The target is a response regulator from a Chloroflexota bacterium.

Target sequence: METSAQARKVVLVVEDDEAIGQLIADAISDEPGYCAIHVAAPAAAIEATKHVTPDVMVVDVRLPGMSGFELYDRLKRDPRTSKVPVLFETASGAEALSEFRRRGIATYIKKPFDLNVVVAYVKRLASGPSAGSPLASARPRRA

Starting minibinder sequence: MKEELFKKAEEYLRKGDSEGYLKVMDELRKEYEKNPSPEDKERIMKLGVRYFQLKEEAEKAAAAQ

In silico complex, binder last:
């Protein structure tokens, strides 16, 4: 079945602030080819990913009961979710930056953030590096 | 076939039958893997969120007694 033009991405947003979480989810869902689901608790995210996986997760570093880093580590242990790309949101502190560095995480945004930037990161994570529009194609090979 | 499983999952949620729900959701996952669609993926995730919410509400109600 040919479905490349019909591929729709599902994004799971983990953010304990209901208003902020819904705002992010709405911005993502407004993007053609995307839909987003918001959960306010890391345990809800674990349940939501138990049987199927999102194409991208957006995860707040600070969450009640379990930090975004702890959620990330748990998802990485499960073979079903270990490859799901994660965009972190952070209030930015030396502690958070150290944890990103320790895990080799380069995909995060600082609060407060522009929703357009969030959507752009989500799209890049969902499509992988080769899905972009390269500015320059390979030059004809002279030798 | 998947629609029947979705309806069963929703019924089990209404009844509070966690064992029945989890069994049906495992079947839904298997059927989804045979013919994936973004619409079904979204629907399955929403059921998981709803299941968590219902369990949390039940625990709060029990603690309030």

All structures and binding effects described here are computed predictions, not measurements.

With Asp40Ala and Phe52Glu installed, the first candidate is predicted to be a superior binder and becomes the working design. Binder position 40 has no persistent target contact in either form. Glu52, like the phenylalanine it replaces, lies against the target's helical Ala43, Ala44 and Glu47, but now brings two negative charges together. The contacts do not explain the gain, and neither mutation can be credited alone.

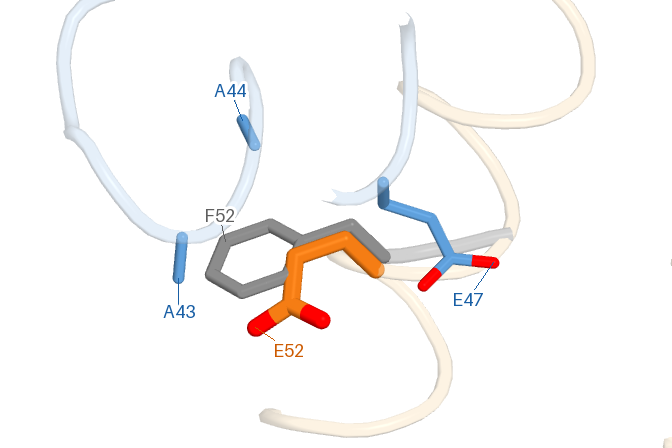
Phe52Glu beside target Ala43, Ala44 and Glu47, with the old side chain gray, the new one orange and target residues blue. Here and below, any dashes link polar atoms that lie close in one sampled model; the text follows the consensus of the predictions, so the two can differ.

If Lys41Ile is introduced, binding is expected to weaken greatly, and no reliable complex emerges. The binder's Lys41 rests against target Val10, Val52 and Thr53, hydrogen-bonds to the Thr53 backbone and forms a salt bridge with Asp55. Isoleucine can supply neither polar interaction, which probably accounts for the loss.

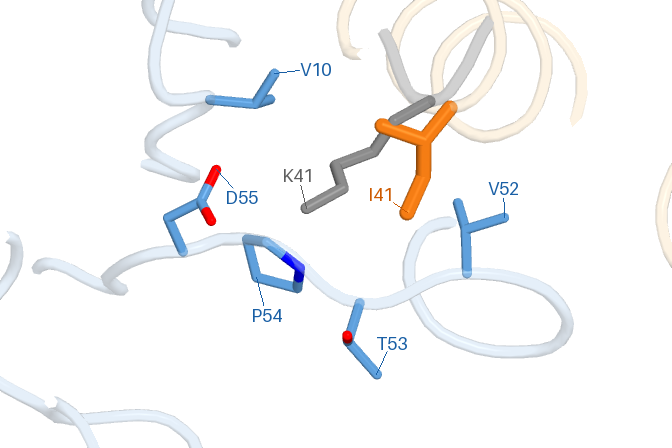
Lys41Ile, laid onto the earlier pose, near target Val10, Val52, Thr53 and Asp55.

Glu52Lys makes the modelled binder stick less tightly. Lysine keeps the contacts with target Ala43, Ala44 and Glu47 and removes the like-charge pairing, so local chemistry does not explain the preference for glutamate.

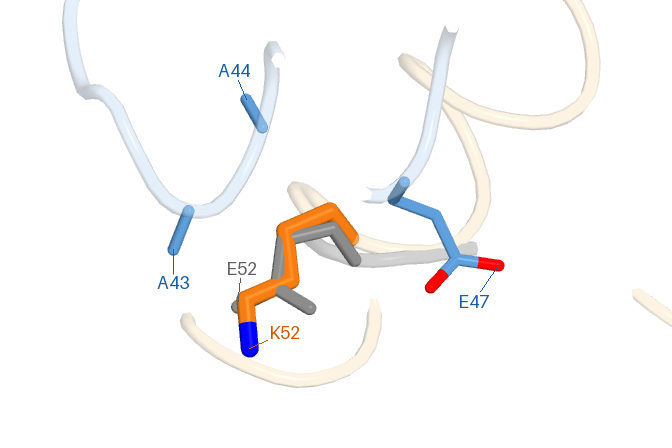
Glu52Lys beside target Ala43, Ala44 and Glu47.

Carrying Arg29Glu and Met45Lys, the computed complex appears far less stable than the working design and has no dependable geometry. Binder Arg29 ordinarily touches target His51, while Met45 sits among target Leu12, Ile37, Val52 and Pro54. Burying a charge in that nonpolar patch is a plausible cause, although Arg29Glu may contribute.

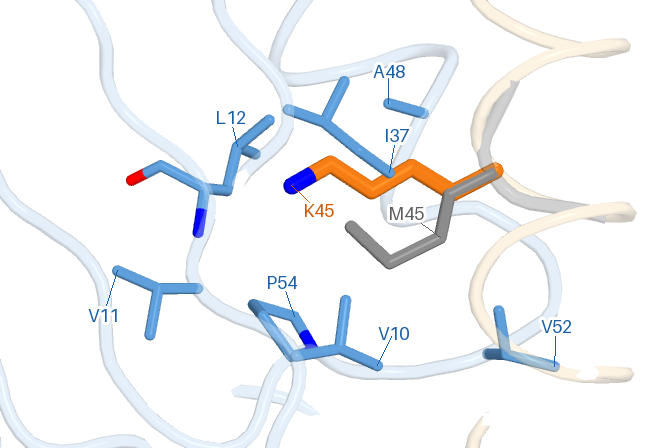
Met45Lys, laid onto the earlier pose, among target Leu12, Ile37, Val52 and Pro54.

The candidate with Lys41Ile and Lys55Arg is predicted to bind far less avidly, and cannot be placed with confidence. Binder Lys55 only grazes target Glu47, and an arginine there evidently cannot make up for the loss of the binder's Lys41.

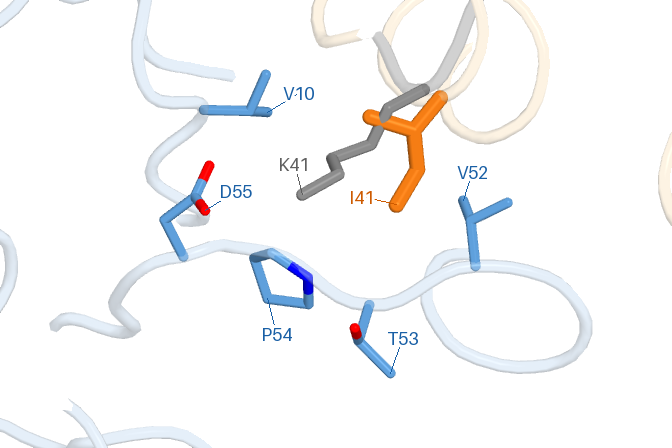
Lys41Ile from the double mutant, laid onto the earlier pose, near target Val10, Val52, Thr53 and Asp55.

For Glu56Trp, the computed effect on binding is unfavorable. Tryptophan reaches target Ala41, whereas glutamate has no lasting partner, and binder Val49 gains target Ile37. However, binder Lys41, Met45 and Tyr51 lose their packing against target Thr53, Leu12 and Glu47, respectively, suggesting that the bulky ring shifts the helix.

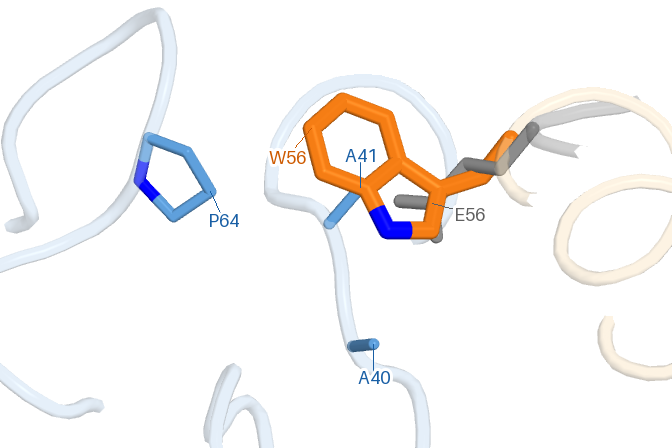
Glu56Trp near target Ala40, Ala41 and Pro64, with the old binder laid onto the new pose.

With Val49Ile installed, the binder is expected to prove superior, and the mutation is kept. Valine touches target Val39, on a strand; isoleucine retains that contact and also reaches target Ala48. Its extra carbon probably fills a small hydrophobic gap between strand and helix.

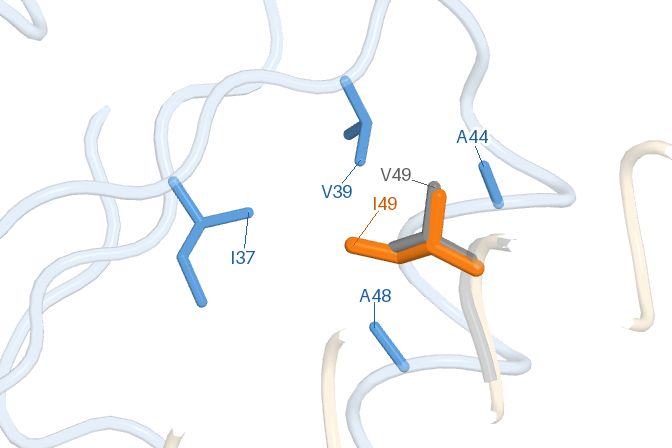
Val49Ile among target Ile37, Val39, Ala44 and Ala48.

If Tyr51His and Glu52Gln are introduced, predicted binding weakens. Histidine hydrogen-bonds to target Glu47 where tyrosine leans against it, glutamine preserves the packing of position 52 without its charge, and binder Lys55 gains a salt bridge to the same Glu47. These apparently helpful changes leave the loss unexplained.

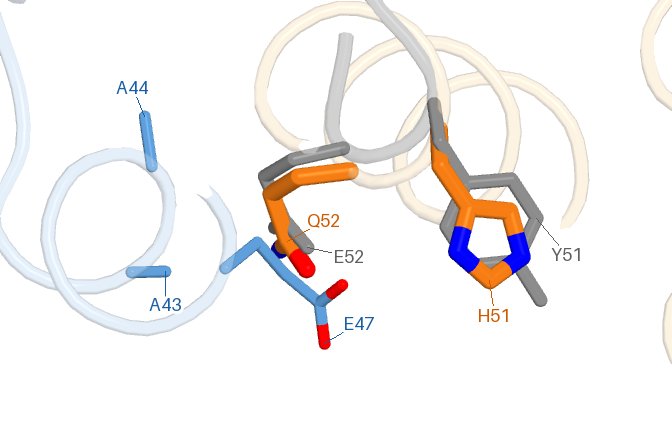
Tyr51His and Glu52Gln beside target Ala43, Ala44 and Glu47.

Together, Met1Gly and Ile44Met make the modelled binder stick more tightly, and both enter the working design. Binder position 1 has no regular target contact before or after. Met44 covers target Val52 as isoleucine does, while binder Met45 loses touch with that valine. Nothing here clearly accounts for the improvement.

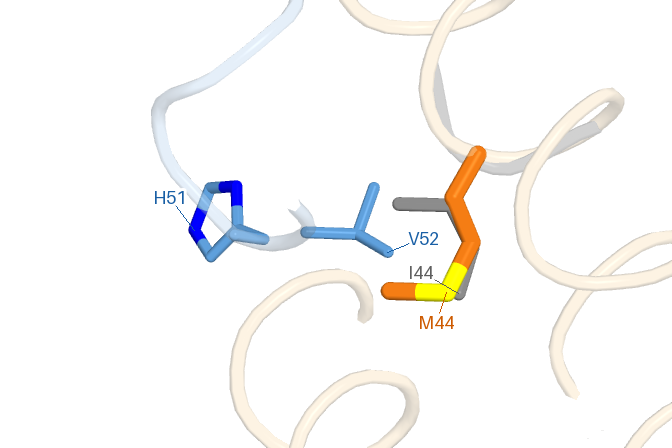
Ile44Met beside target His51 and Val52.

Carrying Glu52Met, the predicted complex appears less stable than the working design. Methionine meets the same target Ala43, Ala44 and Glu47, binder Glu42 gains a salt bridge to target Arg8, and binder Met45 regains target Val52. Glutamate thus outperforms a nonpolar replacement as well as a positive one, for reasons the contacts do not reveal.

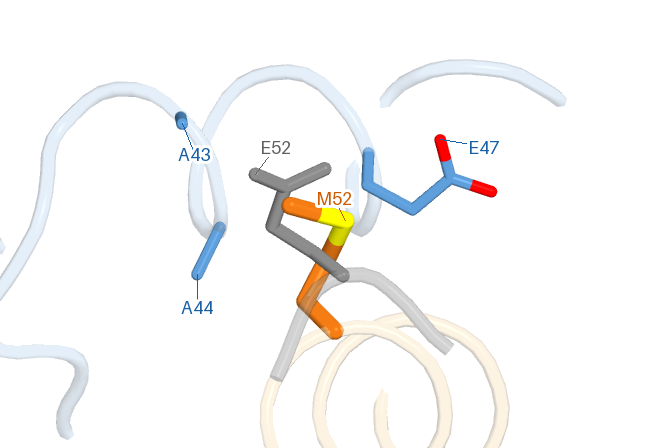
Glu52Met beside target Ala43, Ala44 and Glu47.

The Met44Ile candidate is expected to bind about as well as the working design, which retains methionine. Either side chain rests on target Val52, and the reversion restores binder Met45's contact with it. Methionine at position 44 is therefore unlikely to explain the earlier paired gain by itself.

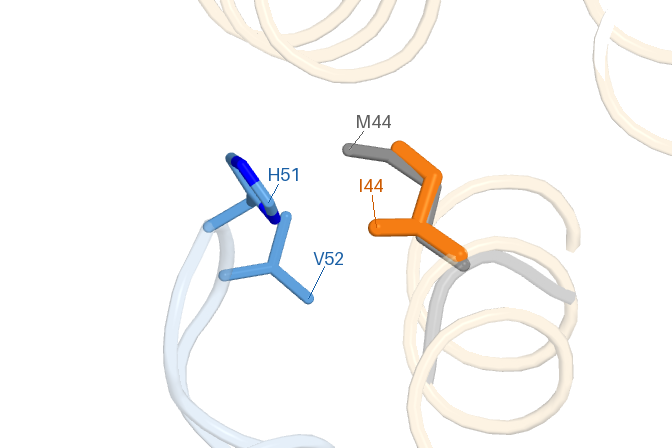
Met44Ile beside target His51 and Val52.

For Met44Glu with Glu52Trp, the predicted effect is strongly unfavorable, with no trustworthy binding arrangement. One mutation puts a charge where the binder covers target Val52, and the other puts a large ring where it meets target Ala43, Ala44 and Glu47. Either could disrupt the fit.

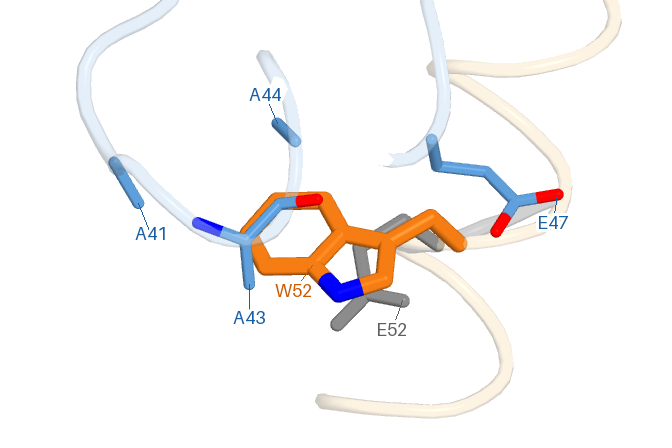
Glu52Trp, laid onto the earlier pose, near target Ala43, Ala44 and Glu47.

With Tyr51Phe installed, the candidate is predicted to be an equivalent binder, and tyrosine stays. Both rings lie against target Glu47, suggesting that the hydroxyl is dispensable. A salt bridge from binder Lys55 to that glutamate again appears without an overall benefit.

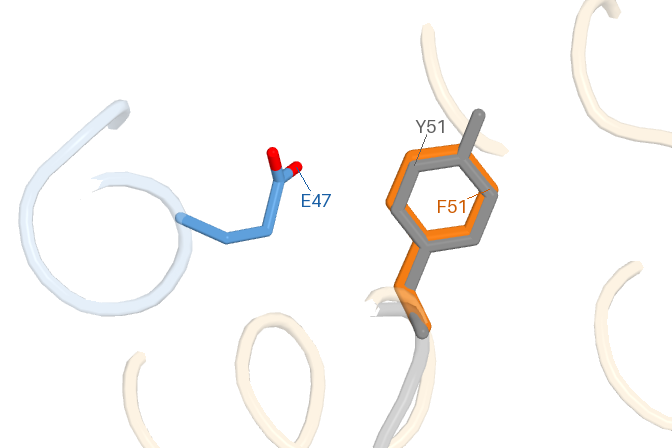
Tyr51Phe against target Glu47.

If Met25Glu and Pro38Ile are introduced, binding is computed to weaken sharply, and the binder's placement becomes uncertain. In the working design, Met25 contacts target His51, and Pro38, at the start of the third helix, contacts target Arg8. A new charge at the first site or a branched side chain at the second may be responsible.

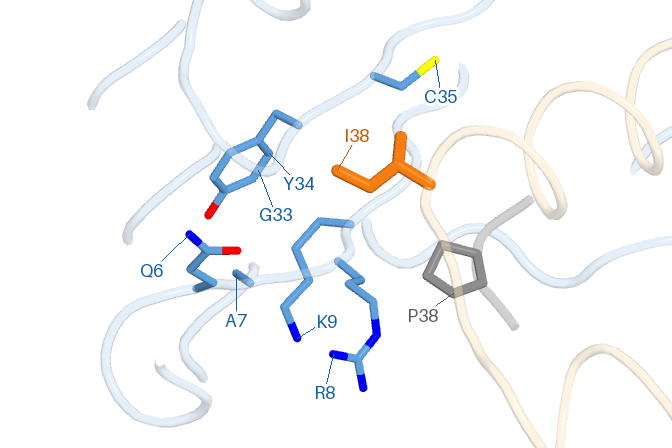
Pro38Ile near target Gln6, Ala7, Arg8 and Cys35.

Met44Phe and Met45Leu make the modelled binder stick much less tightly. Phenylalanine adds target His51 to the Val52 contact. Leucine keeps target Ile37, Ala48 and Pro54 and gains Val52, but no longer reaches Leu12. Binder Lys41 also loses its packing and hydrogen bond with target Thr53, so the reshaped pair may prevent the helix from seating closely.

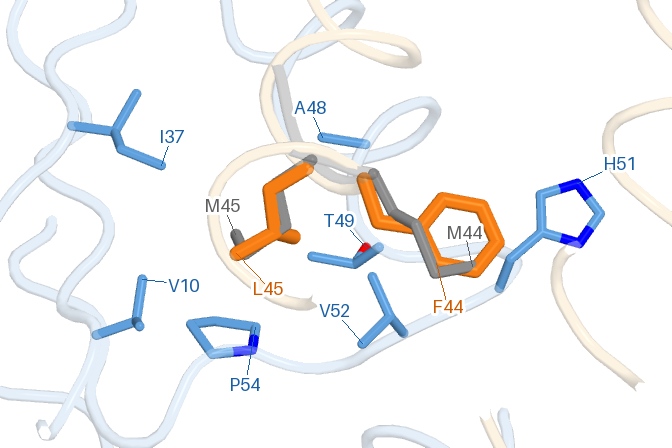
Met44Phe and Met45Leu among target Ile37, Ala48, His51, Val52 and Pro54.

Carrying Leu22Ala and Glu39Tyr, the computed complex appears about as stable as the working design, and neither mutation is adopted. Alanine gives up only a glancing contact with target Lys50, and binder position 39 has no consistent partner in either form, so both sites seem peripheral.

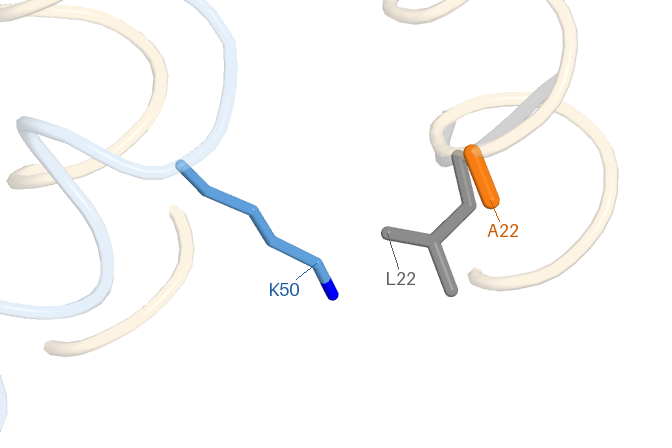
Leu22Ala near target Lys50.

The Pro38Ser candidate is predicted to bind more avidly and becomes the working design. Serine keeps proline's contact with target Arg8 and hydrogen-bonds to that residue's backbone, while bonding to target Glu2 through both its side chain and its own backbone. Proline has neither a hydroxyl nor an amide hydrogen, so these bonds plausibly explain the gain. Binder Ser37 also meets target Glu2, binder Glu42 forms a salt bridge with target Arg8, and binder Met45 recovers target Val52.

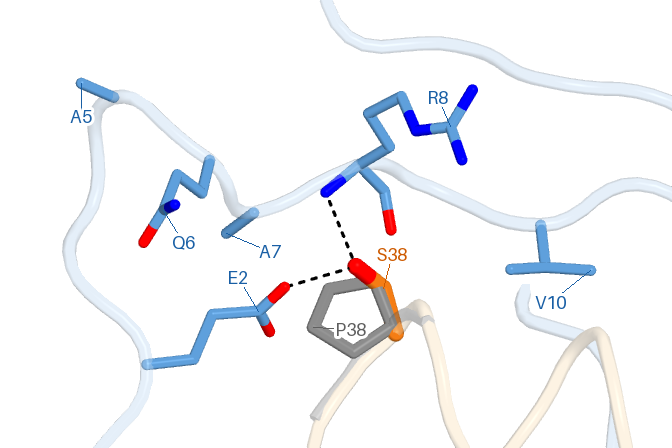
Pro38Ser beside target Glu2, Gln6, Ala7 and Arg8.

For Lys41Gln with Gly48His, the computed effect is strongly unfavorable. Glutamine retains the bond to the target's Thr53 backbone but replaces the Asp55 salt bridge with a hydrogen bond. Histidine presses against target Glu47 and His51 where glycine only skims Glu47, and binder Ser37 and Ser38 lose their hold on target Glu2. The lost charge, the added bulk or both may be at fault, and neither mutation is kept.

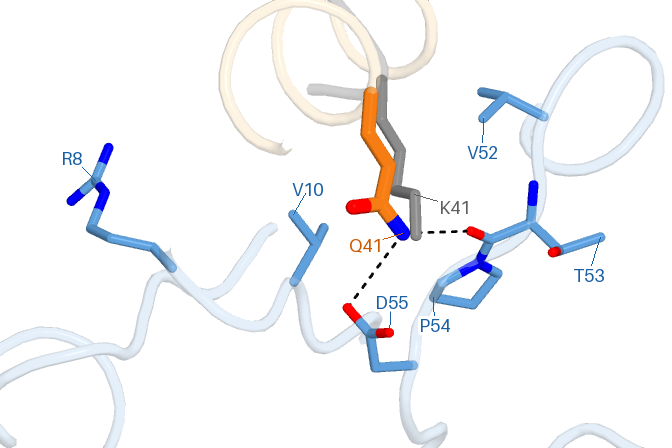
Lys41Gln near target Val10, Val52, Thr53 and Asp55.

The best design overall carries Met1Gly, Pro38Ser, Asp40Ala, Ile44Met, Val49Ile and Phe52Glu. It is predicted to bind far better than the starting design, through a confidently modelled interface.

Final sequence: GKEELFKKAEEYLRKGDSEGYLKVMDELRKEYEKNPSSEAKERMMKLGIRYEQLKEEAEKAAAAQ

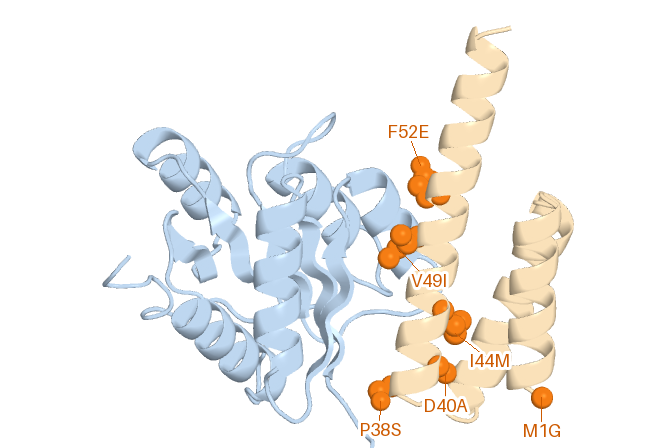
The final complex, with the target pale blue, the binder pale orange and side chains that differ from the start as orange spheres.

The predictions favor a binder whose third helix lays nonpolar side chains across the target's hydrophobic patch. Met45 reaches target Leu12, Ile37, Ala48, Val52 and Pro54, Ile49 spans target Val39 and Ala48, and either methionine or isoleucine at position 44 covers target Val52. Beside this patch, they favor polar groups that engage the target's loops: Lys41 for Asp55 and the Thr53 backbone, and Ser38 for Glu2 and Arg8. Against the target's helix, binder position 51 accepts tyrosine or phenylalanine, and position 52 fares best with glutamate among the residues tried, despite the nearby target Glu47. The binder's Met25, Arg29 and Tyr32 add support at target His51 and Val52.

The predictions argue against isoleucine at binder position 41, lysine or methionine at 52, and tryptophan at 56. They also caution against charges at 25, 44 or 45, the Phe44 and Leu45 combination, and added bulk at 48, although that evidence comes only from paired mutations.